Substitutions in a nanobody against a Haloprofundus halobacterial output domain-containing protein

Target sequence, possibly a single domain of the protein: MDDSAAALSESAVHAARWDESTPPSTAAAVAVAEAKGVDPTEMKQLYRFVDPDALDALFVDRSAASVAFGLSGYEVLVTSAGDVFVFDEHTERVR

Starting nanobody, 122 residues: DVQLVESGGGLVQPGGSLRLSCAASGFTSGIVATGWFRQAPGKEREFIGAISIRTGQIFYAVSVKGRFTISRDNSKNTLYLQMNSLRPEDTAVYYCAAVEKRRRPGDFKIYWGQGTLVTVSS

This is the structural model for those sequences.
Amino acid sequence: MDDSAAALSESAVHAARWDESTPPSTAAAVAVAEAKGVDPTEMKQLYRFVDPDALDALFVDRSAASVAFGLSGYEVLVTSAGDVFVFDEHTERVR
Amino acid sequence: DVQLVESGGGLVQPGGSLRLSCAASGFTSGIVATGWFRQAPGKEREFIGAISIRTGQIFYAVSVKGRFTISRDNSKNTLYLQMNSLRPEDTAVYYCAAVEKRRRPGDFKIYWGQGTLVTVSS
Repeated sequence: MDDSAAALSESAVHAARWDESTPPSTAAAVAVAEAKGVDPTEMKQLYRFVDPDALDALFVDRSAASVAFGLSGYEVLVTSAGDVFVFDEHTERVR
Repeated sequence: DVQLVESGGGLVQPGGSLRLSCAASGFTSGIVATGWFRQAPGKEREFIGAISIRTGQIFYAVSVKGRFTISRDNSKNTLYLQMNSLRPEDTAVYYCAAVEKRRRPGDFKIYWGQGTLVTVSS
């Protein structure tokens, strides 16, 4: 049970998992799509902004413990432990 | 052959700034990302940030987000790391890296530069 994962899940607007069948890039795009409430057609547009080769490669070496990036107005956090957290950038910016 | 040569390391005081450069050559079409890692004495190598060659998307480690900025010269020869608000825990050897996608899904190779030392100390 990861303490940091539990704390981040509490503050995230959406959370998901990645694994060998669902790589980090796919999990991130799906999680943001679910947070936005978009259908599969709009998922294709999200994939244009996520480079799966670049993102997924960062986790092969295991030296990237946590990676943050912006996607479609959300902040996404991906961990080497298999977590994907989506944070509403609007909520943080508005404060 | 992929070659990466870092420069710009040195001694800087806490709160200071430093800009690292990485001269890159020999990139093949298989290189998908380039970025920075660091290794402090006695610690494992730590991801700093990377930029996608194809899309320009930038990824940062949480520990440096907001303080470090990655950029790439549009002429494609040089990757930069701008480090601001430096702290003693940023002391490390900083490595430029390039990531090659291999033929099989999920198969990547990382090329490393020789490293440049950054020391943050009063």

The site on the target combines a largely helical stretch from R48 to L58, the loop residues V60, S63 and A64, and strands carrying S66 to G70, E75 and L77. Nanobody residues are numbered sequentially along the chain. All structures and outcomes here are computed predictions, and none has been measured.

In the starting complex, binder F47 and F59 lie against target L58 and V67, and binder Y60 pairs its backbone with target A68. Binder S52, T55 and Q57 in CDR2 gather around target D51. From CDR3, K101 forms a salt bridge with target D53, and F108 covers target D53, A57 and V60. This nanobody is the first working design, and every substitution is made in the binder.

F59I, placed in the working design, shifts predicted binding unfavorably. The F59 ring rests on target L55, L58, V67 and F69, whereas the isoleucine design has no reliably modelled complex. A smaller, branched side chain probably cannot span this hydrophobic patch between helix and strand. F59 stays.

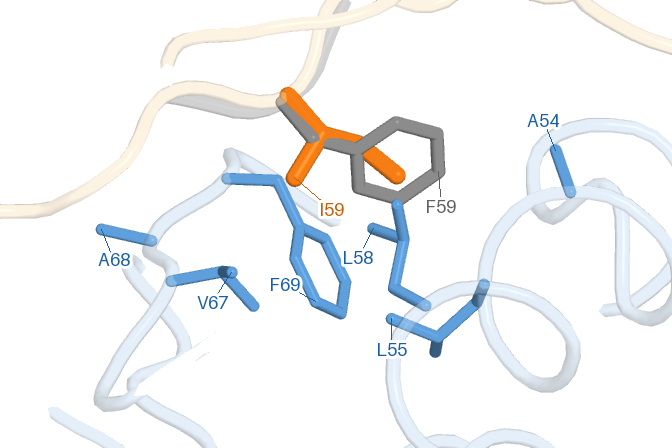
Binder F59I, with the old side chain in gray, the new one in orange and target residues, including L55, L58, V67 and F69, in blue. Dashes in these pictures mark polar contacts in a single prediction; the text counts only contacts that most of the models share.

Q57L, in CDR2, comes back with predicted affinity up. Glutamine hydrogen-bonds to the backbone of target D51; leucine gives that up and settles against target F49, V50 and F69. Binder T55 also gains contact with target F49, and binder R54 gains a hydrogen bond to the backbone of target R48, though this brings like charges close. Covering the nonpolar patch appears to be worth more than the lost bond. Q57L enters the working design.

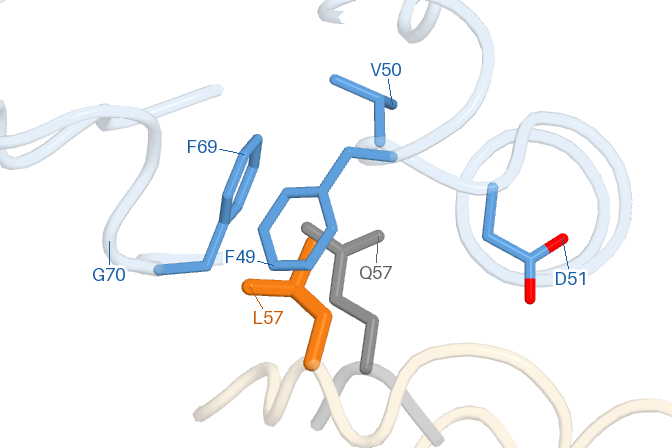
Binder Q57L beside target F49, V50, D51, F69 and G70.

R103P is expected to leave binding as it is. Neither arginine nor proline at this CDR3 position keeps a lasting contact with the target, which may explain the indifference. Binder T55 picks up contact with target D51 without evident benefit, and R103 is retained.

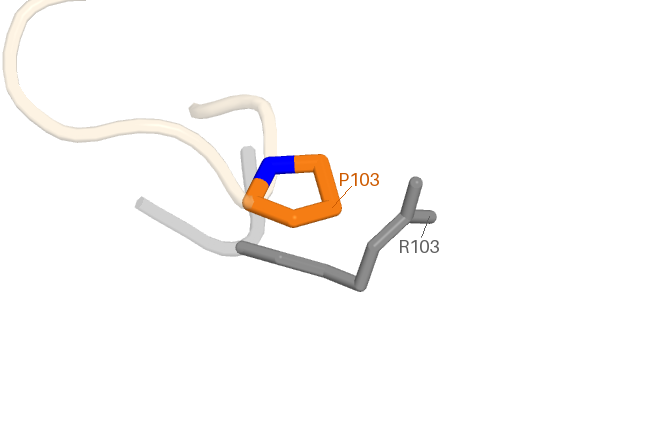
Binder R103P, with no target residue near enough to draw.

The V32K design should bind about as well as the working design. Either side chain at this CDR1 position leans on target D53, and lysine shows no salt bridge to it, while binder F108 loses its contact with that aspartate. Putting a positive charge beside an acid does not guarantee a gain. V32 stays.

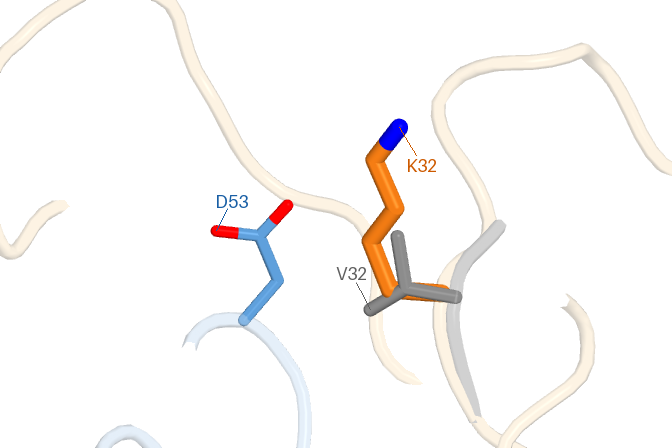
Binder V32K next to target D53.

Predicted affinity for V99I is improved. Valine in CDR3 only grazes target A57; isoleucine, one carbon larger, grazes target A57 and L58, and binder T55 gains contact with target D51. The extra carbon may fill a little space beside the helix, although such light contacts explain the gain only weakly. The working design now carries Q57L/V99I.

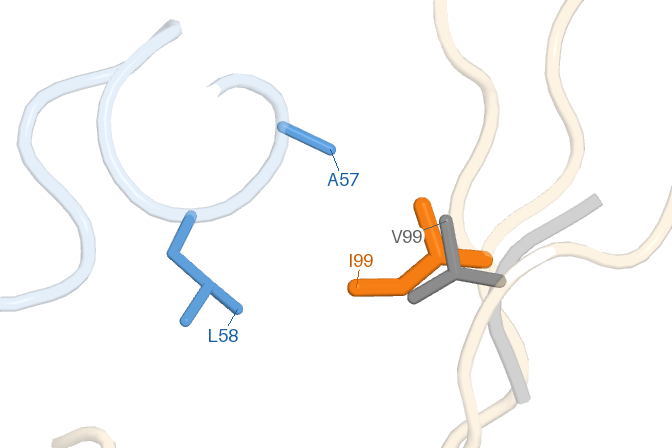
Binder V99I near target A57 and L58.

Introducing L57E shifts modelled binding very unfavorably. Glutamate keeps contact with target V50 but lets go of F49 and F69. Binder R54 and T55 lose their hydrogen bonds to the target backbone at R48 and F49, and T55 no longer rests on F49. A new contact between binder F108 and target D56 does not compensate. The likely cost is a charge pressed onto nonpolar surface, close to the acidic target D51. L57 stays.

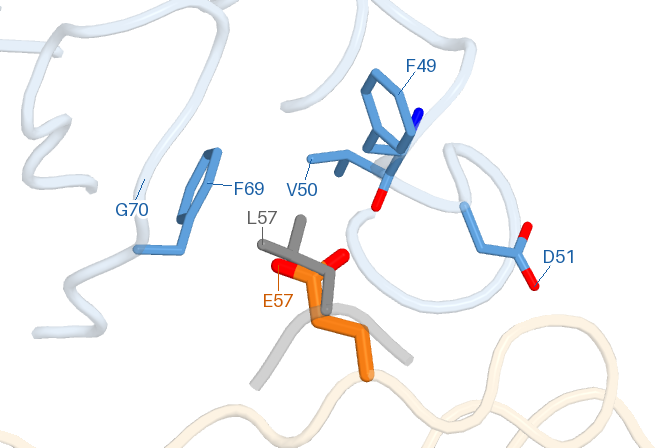
Binder L57E among target F49, V50, D51 and F69.

R54Y registers a drop in predicted affinity. In the working design, this CDR2 arginine hydrogen-bonds to the backbone of target R48 and forms a salt bridge with target D51. Tyrosine does neither and merely brushes D51. Losing the positive charge near that aspartate is a plausible cause, and R54 is kept.

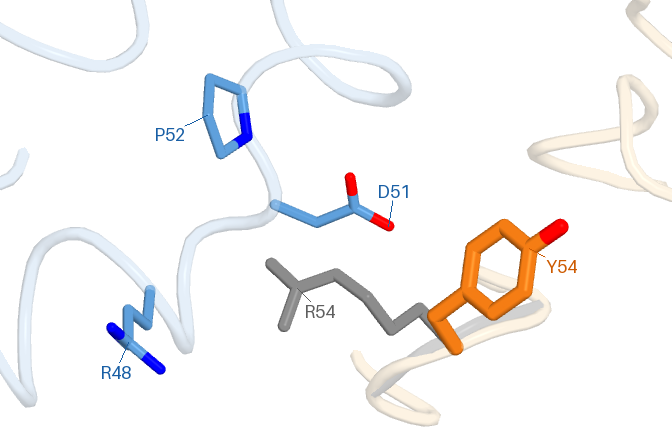
Binder R54Y with target R48, D51 and P52.

The computed effect of L57Q, a return to the starting residue, is to weaken binding. Glutamine now hydrogen-bonds to the backbone of target F49 and G70, in place of leucine's packing against F49, V50 and F69. Binder R54 and T55 again lose their hold on target R48 and F49. This suggests that leucine both covers the patch and positions its CDR2 neighbors, and it remains in place.

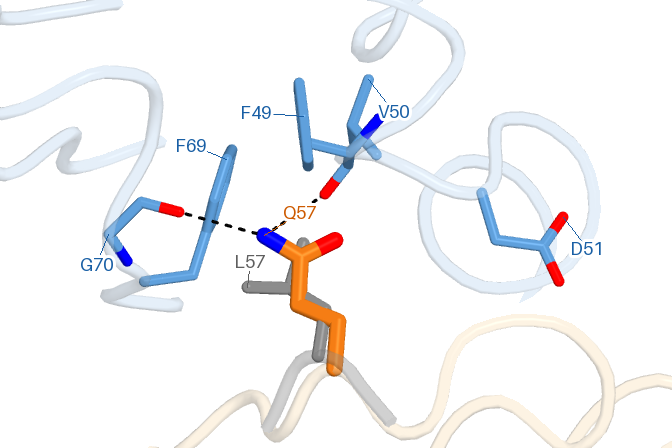
Binder L57Q beside target F49, V50, F69 and G70.

The F59V design is expected to bind far less tightly than the working design. Phenylalanine reaches target L55, L58, V67 and F69, but with valine the nanobody cannot be placed with confidence, so there are no new contacts to read. As with isoleucine, hydrophobicity seems insufficient without the ring's size and shape. F59 stays.

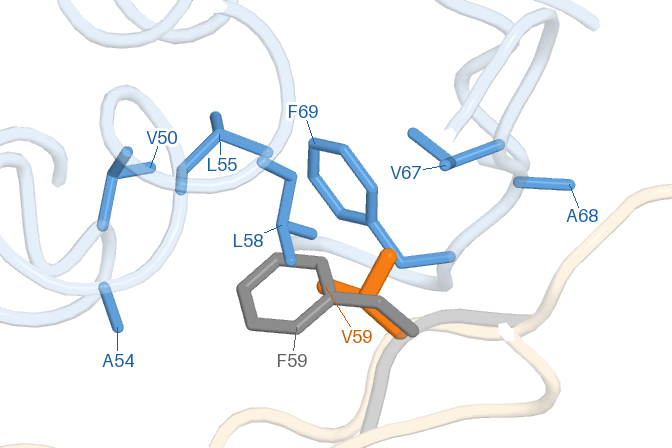
Binder F59V facing target L55, L58, V67 and F69.

Predicted affinity for L57W/F59Y is severely compromised. Tryptophan contacts target F49, V50 and G70 but not F69. Tyrosine keeps the phenylalanine's contacts, adds target V50 and hydrogen-bonds to the backbone of target D51. Elsewhere, binder T55 loses its packing and hydrogen bond with target F49, and binder F108 gains target D56. The larger side chains may crowd CDR2, but neither can be blamed alone. Both are dropped.

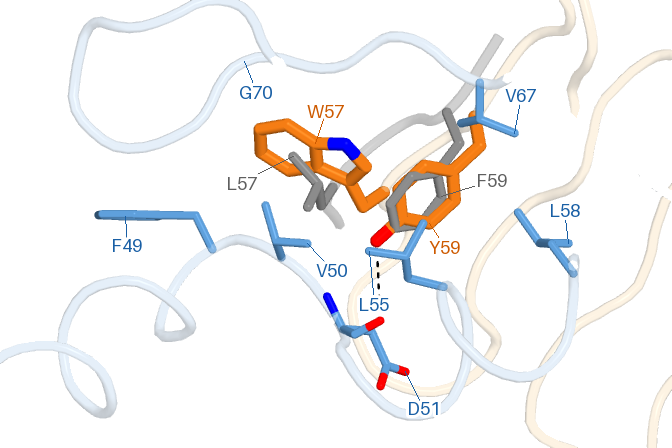
Binder L57W/F59Y with target F49, V50, D51, L55, L58, V67 and G70.

I58L/I110F, added to the working design, shifts predicted binding favorably. Binder position 58 in CDR2 only skims target A68 and F69, before and after. In CDR3, I110 has no persistent target contact, while F110 lightly meets target A57 and S63. Binder T55 loses contact with target D51. These small changes do not clearly explain the gain, and neither substitution is tested alone. The working design becomes Q57L/I58L/V99I/I110F.

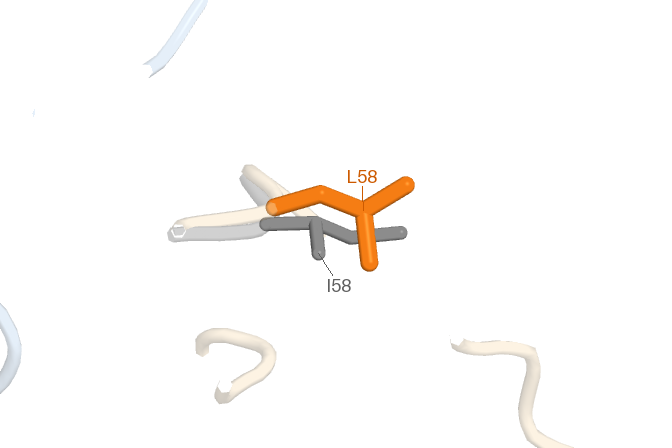
Binder I58L, with no target residue close enough to be shown.

L57I comes back with predicted affinity essentially flat. Isoleucine lies against target F49, V50 and F69 just as leucine does. This patch seems to accept a medium-sized aliphatic side chain with either branching pattern. The working design keeps L57.

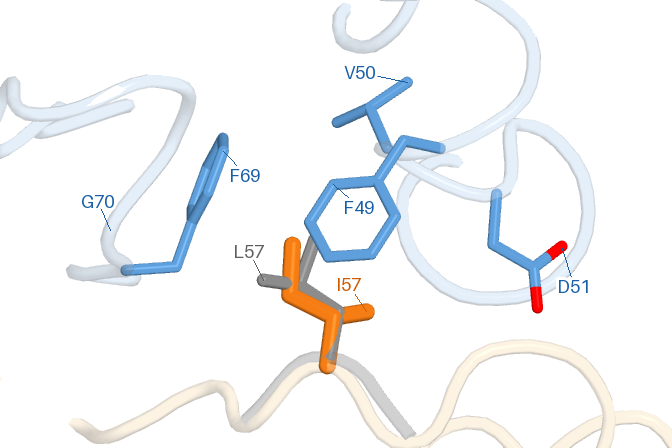
Binder L57I against target F49, V50 and F69.

The modelled effect of S52A/F108M is to leave binding about as it is. Alanine still touches target D51 but lacks serine's hydrogen bond, and methionine keeps target A57 and V60 while losing D53. Binder T55 leaves target F49 and hydrogen-bonds to target D51, perhaps standing in for the serine. Contact with target A54 passes from binder A33 to V32. The pair is tolerated but not carried forward.

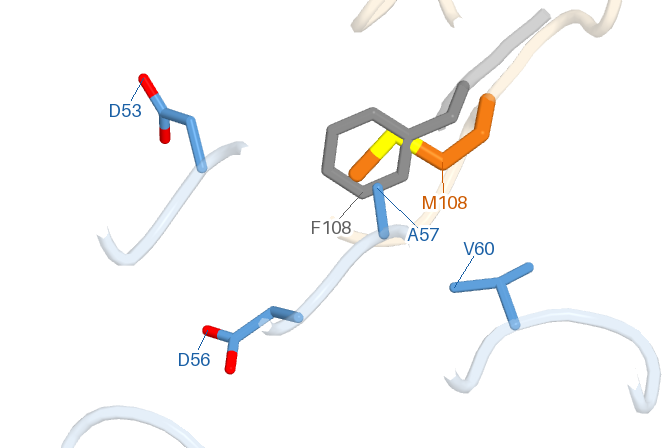
Binder F108M near target D53, D56, A57 and V60.

The R54K design is predicted to bind about as well as the working design. Lysine loses the hydrogen bond to the backbone of target R48 and the salt bridge to target D51, which it only brushes. Tyrosine loses the same interactions and fares worse, so a positive charge near this acidic surface may matter more than either specific contact. R54 stays.

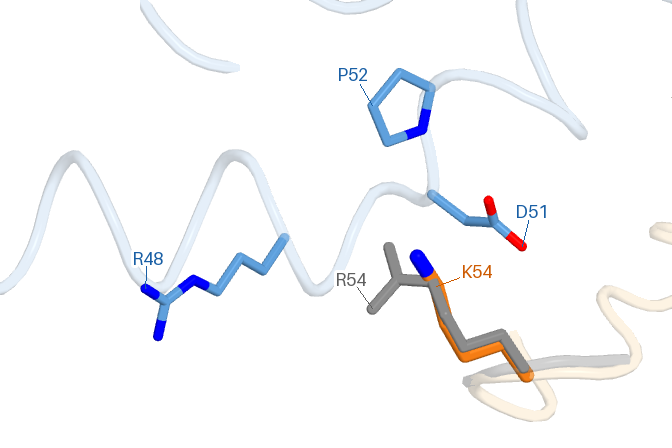
Binder R54K with target R48, D51 and P52.

Computed affinity for T55D/F59K is severely compromised. In the working design, T55 rests on target F49 and hydrogen-bonds to its backbone, and F59 sits among target A54, L55, L58, V67 and F69. The new design yields no trustworthy binding geometry. Burying lysine in the hydrophobic patch is probably costly, and aspartate may be repelled by target D51, but the effects cannot be separated. Neither is kept.

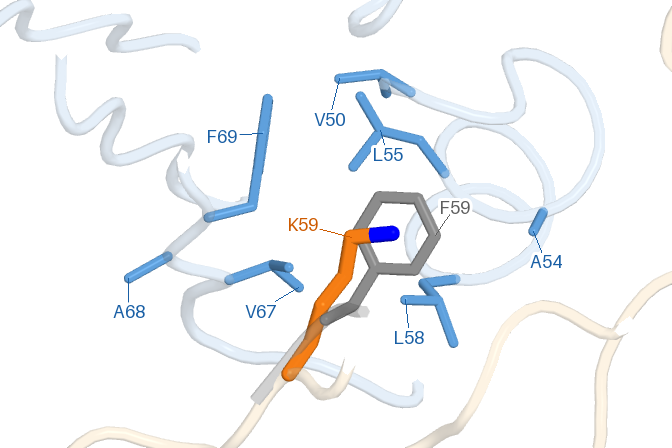
Binder F59K facing target A54, L55, L58, V67 and F69.

S52K in the working design shifts predicted binding very unfavorably. Serine fits against target D51 and hydrogen-bonds to it; with lysine, the placement of the nanobody is uncertain. Since alanine is tolerated here alongside F108M, lack of room is a likelier cause than the missing hydroxyl, despite lysine's complementary charge. S52 stays.

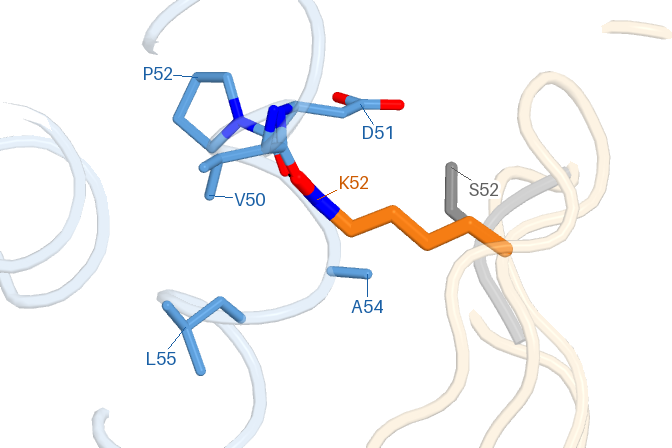
Binder S52K beside target V50, D51, P52, A54 and L55.

L58W/F110Y comes back with predicted affinity down. Binder W58, like the leucine it replaces, only skims target A68 and F69. Binder Y110 exchanges light contact with target A57 and S63 for a hydrogen bond to the A57 backbone. The contacts do not explain the loss or show which substitution causes it, and both are dropped.

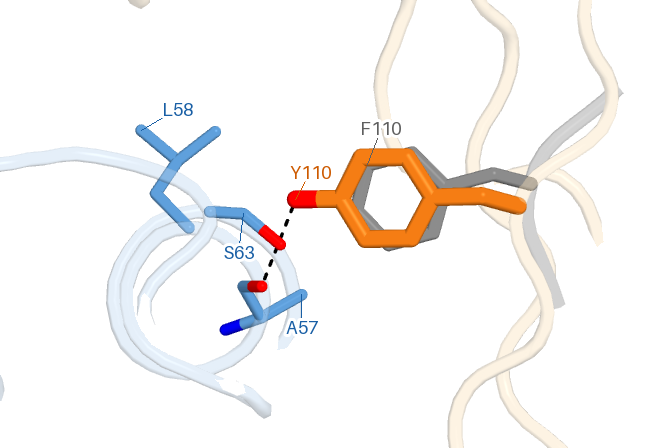
Binder F110Y near target A57, L58 and S63.

The best design overall is Q57L/I58L/V99I/I110F. It is predicted to bind far better than the starting nanobody, and its interface is modelled with confidence.

Final sequence: DVQLVESGGGLVQPGGSLRLSCAASGFTSGIVATGWFRQAPGKEREFIGAISIRTGLLFYAVSVKGRFTISRDNSKNTLYLQMNSLRPEDTAVYYCAAIEKRRRPGDFKFYWGQGTLVTVSS

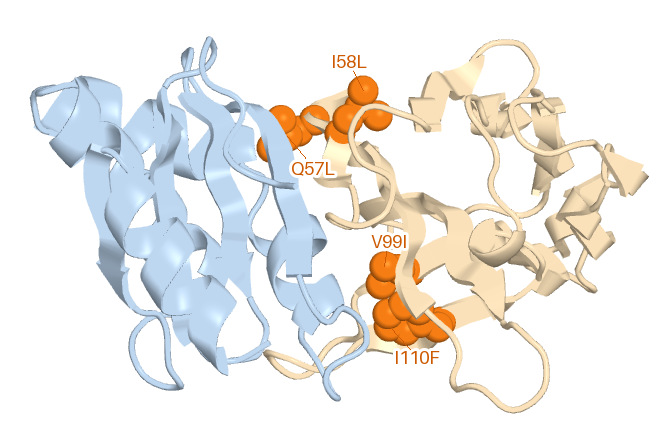
The final complex, with the target in pale blue, the binder in pale orange and the side chains changed by Q57L/I58L/V99I/I110F as orange spheres.

Against this target, the predictions favor a closely fitted hydrophobic center in CDR2. Binder position 59 does best with phenylalanine, spanning target A54, L55, L58, V67 and F69. Position 57 suits leucine or isoleucine against target F49, V50 and F69. Around target D51, the preferred binder residues are a small one at 52 and arginine or lysine at 54, with T55 holding the neighboring target F49.

At the margins, the predictions favor binder I99, which rests on target A57 in the final complex, and binder L58 and F110 taken together. Binder F108 covers target D53, A57 and V60, with methionine tolerated alongside S52A. The modelled interface also includes binder F47 on target L58, A64 and V67, the backbone pairing of binder Y60 with target A68, and salt bridges from binder K65 and K101 to target E75 and D53, respectively, though no substitution tests these.

The binder changes predicted to weaken binding are smaller aliphatic residues at 59, glutamine or especially glutamate at 57, lysine at 52 and tyrosine at 54, along with the pairs L57W/F59Y, T55D/F59K and L58W/F110Y. On the target's nonpolar patches, the predictions favor a well-sized hydrophobic side chain over an added hydrogen bond or charge.